A surface that mixes aromatic and aliphatic side chains with carboxylates and exposed backbone poses an awkward chemical problem: a partner has to bury the greasy parts without stranding the polar groups among them. Such a site, spread over helices, loops and a short stretch of strand, was the one in play on the mycothiol-dependent maleylpyruvate isomerase metal-binding domain-containing protein. Every structure and every verdict on binding here came from computation, and none from experiment.

The target sequence was: MTSTTETPAVHYRDLAAKFTKRVESVPAARWDDASPCDGWTARDVVRHVIDTQRYIVTVVDLELPEPPSVDDDPVAAWAATRDGMQEILDDPAKAGREYDGHFGRTDLGKTVDSFYCFDLVIHGWDLARATGLDETIPAEDLTWVGGVAEGLGDNIRTAGVCGPAVDVPADADEQTRVLAFLGRKA

The starting design, a minibinder of 87 residues, was: SNKTAFEKLKDLLKNADRLSGDTFMFIFLVLSKKLSDEELEEIAEILEDLIEETDAEEEERRYDRLELGLEMAEQEIERREERKAEQ

Co-folded model of the target and the binder:
């Protein structure tokens, strides 16, 4: 299954499954280890990923159920939020709800696919780095994220998402270059 | 229908420290477009009060988000005033 020809529901399912694998793999003792996101622990990264989805759906007057506390059980909190979002995206009437976005009229599915799925890939790396997991971003996801980042340009920094791009060796691999553009030192 | 855009924005501001700048900016901009002129002015006043209550050193992430929110609210207020002047 490829993300380039897939619906938002299918793309989200693929990336959410990869994020789930990482969340389930975090050693219990490492949830409060520092992440590449300044001031955030691994737990805070997952809290952000959850909260972002909960706010995104409110833009079209939908709600995700209150998850278990991230302080108590981040794995259960992610799973509940993921299942709720997938259920919304699997319903064409909900996924197709329109709103007036920054670049014109758009809908929930497009927003999740373009904005939020980017978040899942990048914060999946942040979680892996924080907790000692495999940091490899699959090549297709990396290529897709790189394209999204290129399209965002300077706006990514003015919003405070990431710090300035970091320098990389001229021979750095694609993952290192993409992460460096996003202010991350691989 | 549950919460108004105004109420959703107030909730966003309450939890601003939980969000990256891009998520905060995105949600703020979309919700603020739904506000009346009066509601938008009130959001700007709320932001000023919240910033004053927030310790920039102890709560740096929250402070930065609220400052970003105030900047966006002021820019939208100015944009609406310019549009009115052109009509």
């Amino acid at each position: 299954m490829t993300s380039t020809t897939e619906t938002p529901a299918v793309h989200y399912r693929d990336l959410a499954a990869k994020f789930t694998k990482r969340v389930e793999s975090v050693p219990a003792a490492r949830w409060d280890d520092a992440s590449p996101c300044d001031g955030w622990t691994a737990r805070d990264v997952v809290r952000h990923v959850i909260d972002t989805q909960r706010y995104i759906v409110t833009v079209v007057d939908l709600e995700l159920p209150e998850p278990p506390s991230v302080d108590d059980d981040p794995v259960a909190a992610w799973a509940a939020t993921r299942d709720g979002m997938q259920e919304i995206l699997d319903d064409p009437a909900k996924a197709g709800r329109e709103y007036d976005g920054h670049f014109g009229r758009t809908d929930l599915g497009k927003t999740v696919d373009s904005f939020y799925c980017f978040d899942l890939v990048i914060h999946g790396w942040d979680l892996a780095r924080a907790t000692g997991l495999d940091e490899t971003i699959p090549a297709e996801d990396l290529t897709w994220v790189g394209g999204v980042a290129e399209g965002l340009g300077d706006n990514i920094r003015t919003a405070g998402v990431c710090g300035p791009a970091v320098d990389v060796p001229a021979d750095a691999d694609e993952q290192t270059r993409v992460l460096a553009f996003l202010g991350r030192k691989a | 229908s549950n919460k108004t855009a105004f109420e959703k924005l107030k909730d966003l501001l309450k939890n601003a420290d939980r969000l990256s700048g891009d998520t905060f900016m995105f949600i703020f901009l979309v919700l603020s477009k739904k506000l009346s002129d009066e509601e938008l002015e009130e959001i700007a006043e709320i932001l000023e009060d919240l910033i004053e209550e927030t310790d920039a050193e102890e709560e740096e992430r929250r402070y930065d988000r609220l400052e970003l929110g105030l900047e966006m609210a002021e820019q939208e207020i100015e944009r609406r005033e310019e549009r009115k002047a052109e009509q």

In the starting model, the binder's first helix lay against target Y55 and T58, and a short loop led past target H48 and D51. The second helix ran across a largely hydrophobic stretch that included target I56, V59, Y99 and F115, while binder R61 reached from the fourth helix to target W40.

The first design combined L19F and K33E, and was predicted to lose a great deal of affinity. Binder L19, in the loop, had rested against target D51 and Y55, whereas K33, on the second helix, only grazed target D100, G101 and H102. The variant could not be placed on the target with confidence, so there were no new contacts to read. A phenyl ring may have crowded the leucine's site, or the glutamate may have been repelled by D100. The starting design remained the running best.

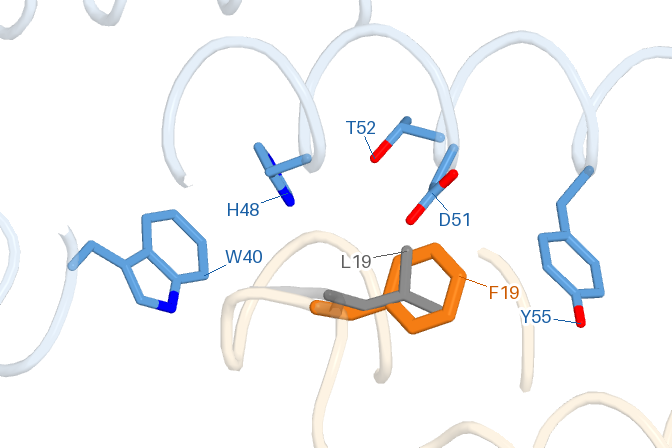
L19F near target H48, D51 and Y55, with the old side chain in gray, the new one in orange and target residues in blue. Each close-up shows one of several predicted models, with close polar atoms joined by dashes; the text counts only contacts that most of the models share.

L29Y, on the binder's second helix, was an affinity-reducing substitution in the modelled complex. The leucine had only brushed target H102. The tyrosine lay against both G101 and H102, and binder F26 picked up target I56. Those added contacts did not explain the loss, although a large, rigid ring may have been an uneasy fit beside that target loop.

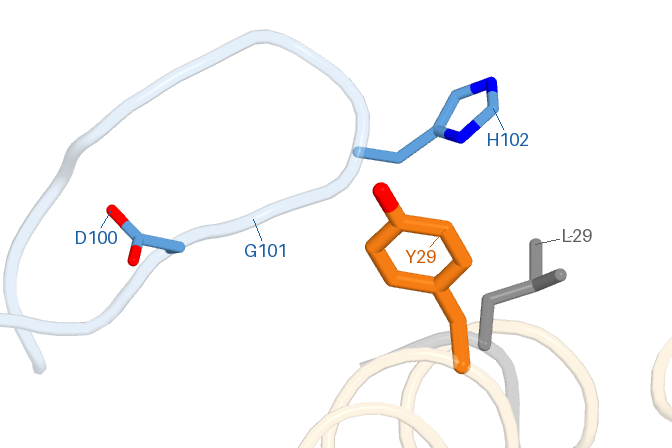
L29Y beside target D100, G101 and H102.

With L29I, the computed interaction kept about the strength of the running best. Isoleucine made fuller contact with target H102 than leucine had, to no evident benefit. Taken with the tyrosine, this suggested that the position tolerated an aliphatic side chain of leucine's size but gained little from extra contact. L29 was retained.

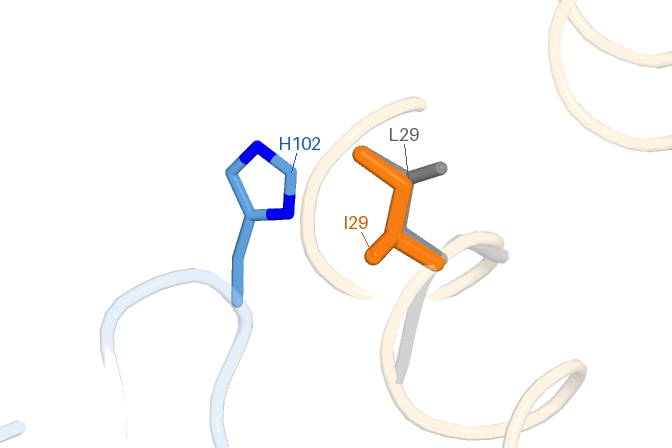
L29I beside target H102.

The short version for V30M with R61K: likely much worse binding. Binder V30, on the second helix, had sat against target V59 and Y99, and methionine kept both while extending to G101. At binder position 61, lysine exchanged the arginine's contact with target W40 for a hydrogen bond to the backbone of D38. Elsewhere, binder K34 gained a salt bridge to target D61, and K8 lost its hydrogen bond to the T58 backbone. Removing a flat guanidinium from beside an indole could have been costly, but the two substitutions were not tested separately.

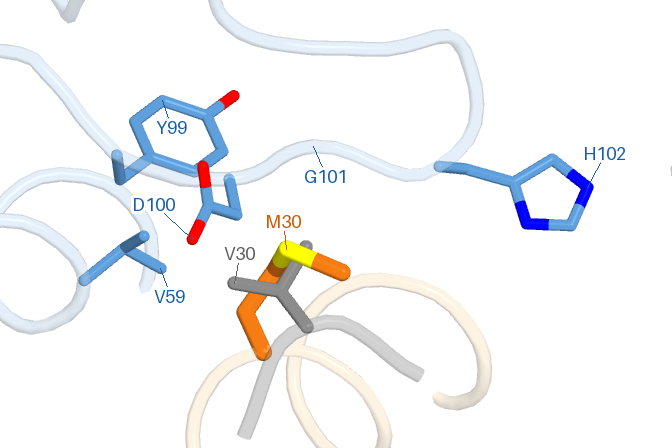
V30M among target V59, Y99, G101 and H102.

V30H on its own was predicted to lose affinity by a wide margin. The histidine kept the valine's contact with target V59 but lost Y99. The first helix also loosened, with binder K8 leaving target T58 and D11 losing its backbone hydrogen bond to Y55. In this setting, the imidazole seemed to give up hydrophobic contact without finding a polar partner in return.

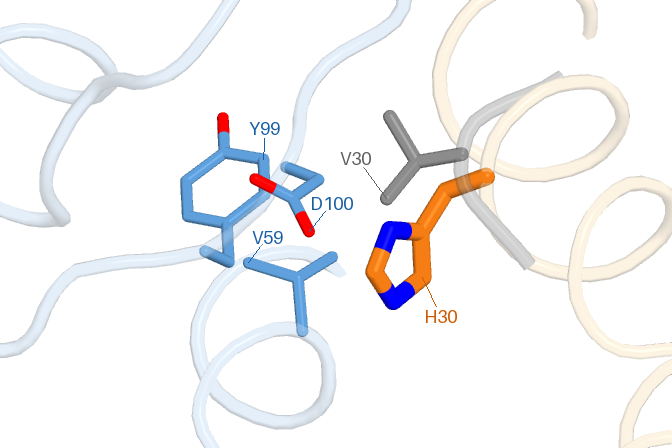
V30H near target V59, Y99 and D100.

G21W together with V30L was a strongly affinity-reducing change in the prediction. Binder G21, early in the second helix, had made only glancing contact with target G160, and V30 had been against V59 and Y99. No reliable arrangement of the complex emerged. An indole in place of a hydrogen could easily have obstructed the approach to the G160 loop, though the longer leucine might also have contributed.

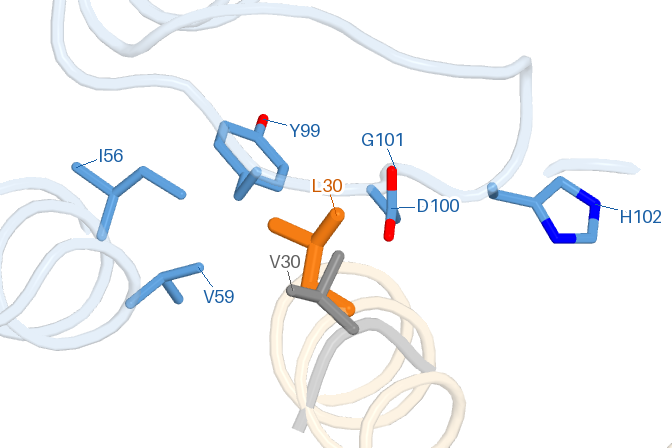
V30L with target I56, V59, Y99 and H102.

The modelled interaction of the design carrying L19A and R61L lost much of its strength against the running best. Alanine, lacking the leucine's reach, let go of target D51 and Y55 and merely skimmed W40 and H48. Leucine at binder position 61 lost W40 and found no stable replacement. Binder K8 and D11 also shed polar contacts, and new ones from K34 and R65 evidently did not compensate. Each substitution removed a contact, so either could have been responsible.

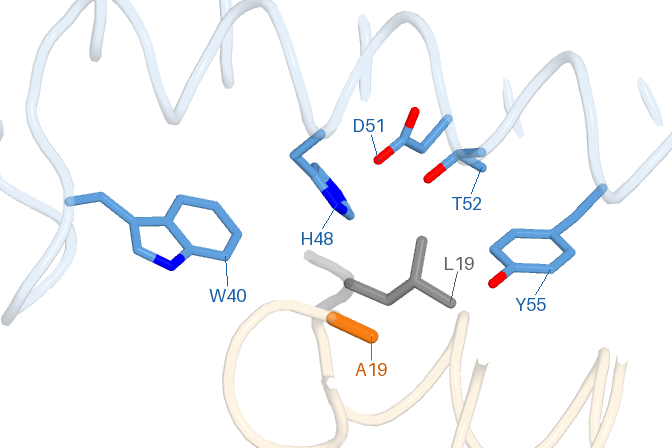
L19A near target W40, H48, D51 and Y55.

For N2P with L68K, the short version was likely far worse binding. Neither binder position, one in the N-terminal loop and the other on the fourth helix, held a steady contact with the target before or after. Binder F26 gained target I56 and D22 lost F115, which hardly accounted for so large a drop. A charge in place of L68 might have disturbed the binder's own fold, but that was conjecture.

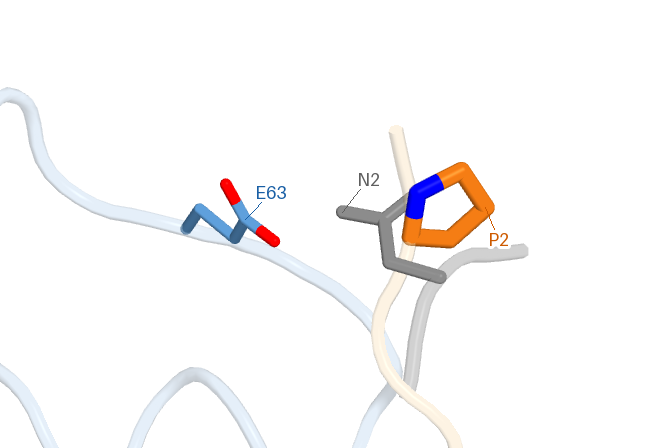
N2P with target E63.

The K8W variant was predicted to gain affinity. On the binder's first helix, the lysine had touched target T58, hydrogen bonded to its backbone and formed a salt bridge with D61. Tryptophan gave up those polar bonds and spread across Y55, T58 and E63. Binder K3 acquired a backbone hydrogen bond to E63, and L31 and K34 settled against V59, although D22 lost F115. Exposed salt bridges often earn little in competition with water, so covering this patch with a broad ring was plausibly the better bargain. This design became the running best.

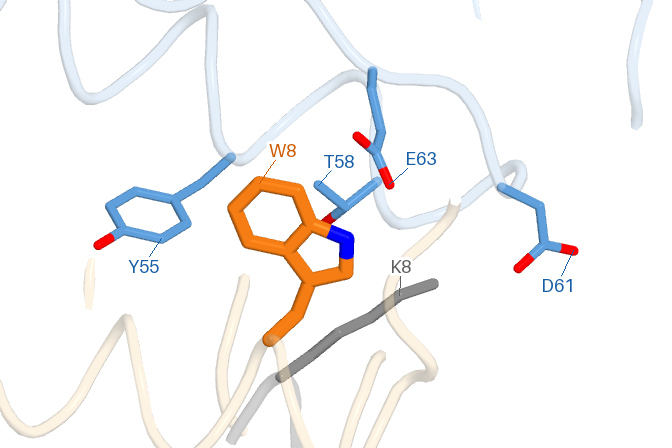
K8W with target Y55, T58, D61 and E63.

Added to that design, L12A and S20I sharply reduced the computed affinity. Alanine still touched target Y55 from the first helix, though with less surface to offer than leucine. In the binder's loop, isoleucine pressed against target W40 and H48, which the serine had only just reached. Binder L19 lost D51, and K3 lost its bond to E63. Thinner cover over Y55 and a loop displaced by a branched side chain were both reasonable explanations.

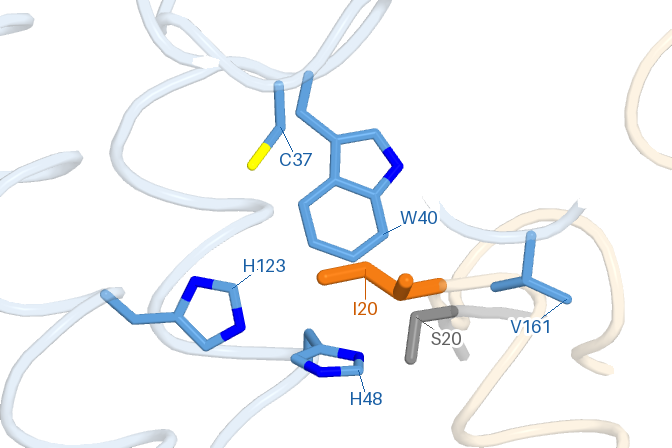
S20I near target W40, H48, H123 and V161.

With M25L, the predicted interaction held the strength of the running best. This methionine on the binder's second helix had been in marginal contact with target A159, and leucine made no lasting contact at all. Little seemed to depend on that touch, and M25 stayed.

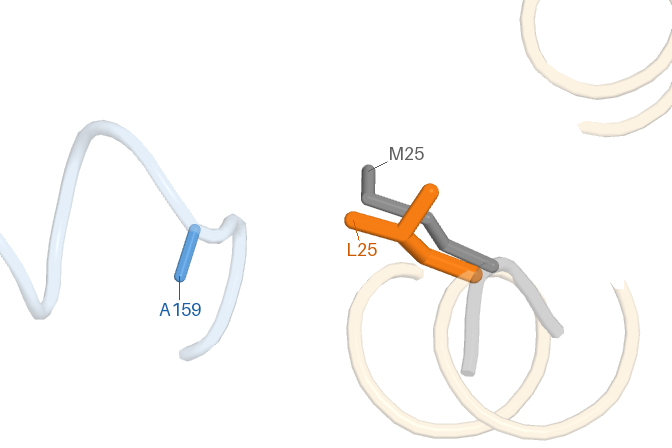
M25L near target A159.

K3F, in the binder's N-terminal loop, came down to likely no change. The backbone hydrogen bond to target E63 disappeared and the phenylalanine found no steady partner, while binder D22 regained F115. The bond at this end of the chain was probably worth little, and the substitution was not carried forward.

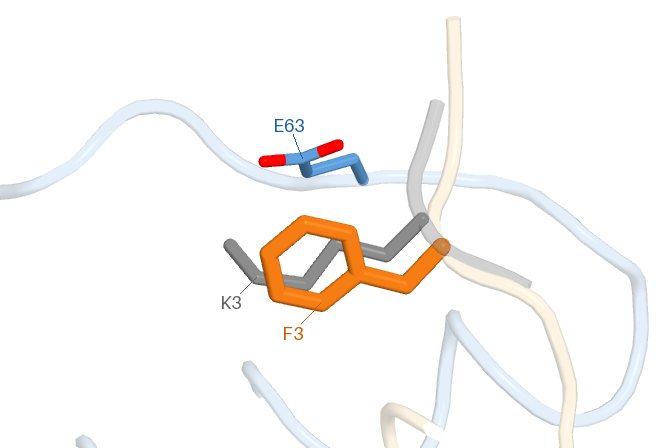
K3F near target E63.

The design pairing G21A with V30H was predicted to gain affinity over the running best. Alanine lightly touched target G160, where glycine had made no steady contact. The histidine this time preserved the valine's contacts with both V59 and Y99 and added a hydrogen bond to the backbone of target H102, while binder L31 shifted from V59 to T58.

V30H alone had fared badly in the starting design, so its effect appeared to depend on context. W8, or a helix steadied by A21, may have positioned the imidazole to satisfy a polar group without sacrificing its packing. Neither new substitution could be credited alone, and both joined K8W in the running best.

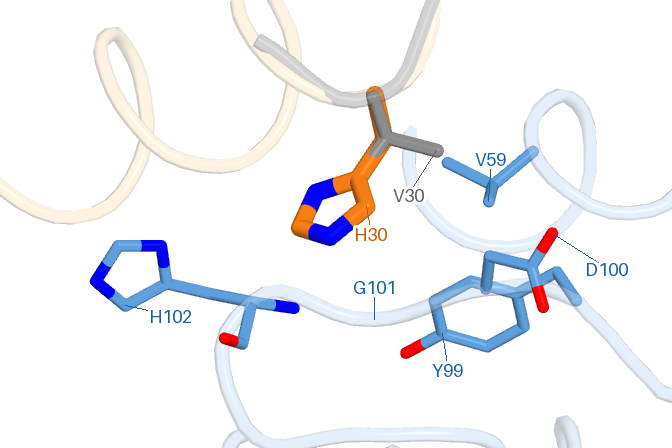
V30H with target V59, Y99, G101 and H102.

K3R was an affinity-neutral substitution in the modelled complex. Arginine kept the backbone hydrogen bond to target E63 but brought its charge close to target R54, and binder A21 drew closer to G160. As with phenylalanine, the side chain at this position seemed to matter little, and K3 was kept.

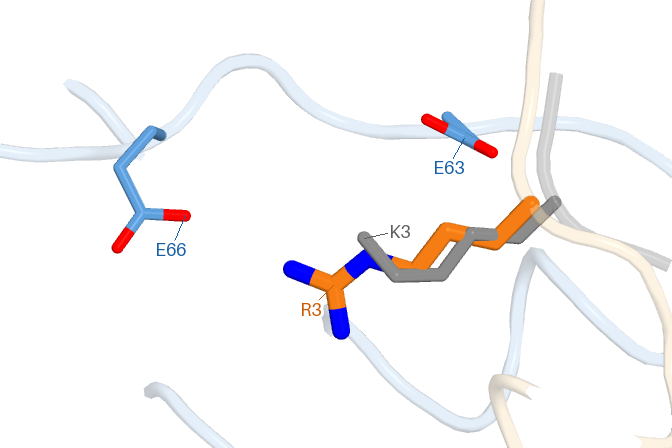
K3R near target E63 and E66.

With D22M and F26L, both on the binder's second helix, the computed interaction lost a great deal of strength against the running best. The aspartate had lain against target G160 and V161, with a backbone-to-backbone hydrogen bond to G160, despite the nearby negative charge of D119. Methionine escaped that repulsion, contacted F103, F115 and A159, and moved the backbone bond to A159. Leucine left the phenylalanine's partners, T111 and F115, for I56 and Y99. Binder T23 also traded its contacts with H48 and T52 for a hydrogen bond to Y116. The helix seemed to have been reseated less favorably, though by which substitution was unclear.

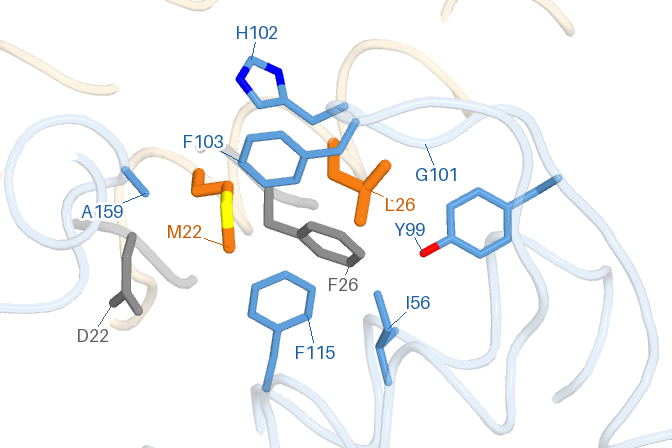
D22M and F26L among target I56, Y99, F103, F115 and A159.

The best design overall carried K8W, G21A and V30H, and it had a confidently modelled interface and better predicted binding than the start.

Its sequence was: SNKTAFEWLKDLLKNADRLSADTFMFIFLHLSKKLSDEELEEIAEILEDLIEETDAEEEERRYDRLELGLEMAEQEIERREERKAEQ

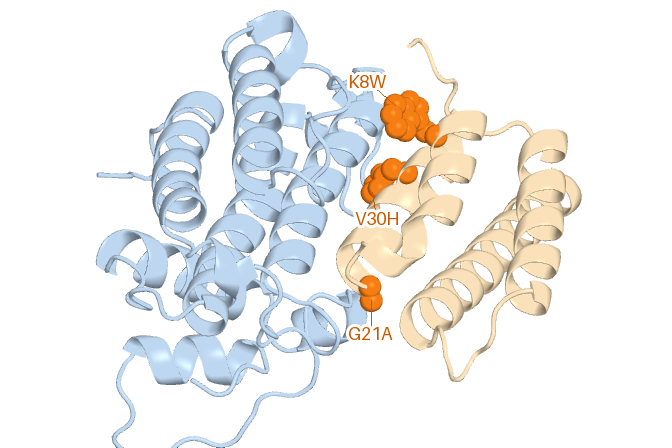
The whole final complex, with the target in pale blue, the binder in pale orange and the side chains that differ from the start as orange spheres.

The predictions favored, most clearly, a broad aromatic side chain at binder position 8 to cover target Y55, T58 and E63. Y55 was the hub of the modelled interface, met by the hydrophobic binder residues L12, L19 and I27 and by hydrogen bonds from D11 and N15. On the second helix, the favored combination was a small residue at 21 and a histidine at 30 that could lie against target V59 and Y99 while bonding to the H102 backbone, an arrangement seen only alongside W8 and A21.

The predictions also favored keeping the binder's leucines at 12 and 19, a small polar residue at 20, aspartate at 22 by the target's G160 loop, phenylalanine at 26 against T111 and F115, and arginine at 61 against W40, although these were only ever changed in pairs. Binder positions 3 and 25 tolerated the substitutions tried. The things to avoid were tyrosine at 29, histidine at 30 without its supporting changes and, less certainly, bulk at 19 to 21 or N2P and L68K together away from the interface. Extra contact did not by itself improve predicted binding, and was best sought where it left the rest of the interface seated.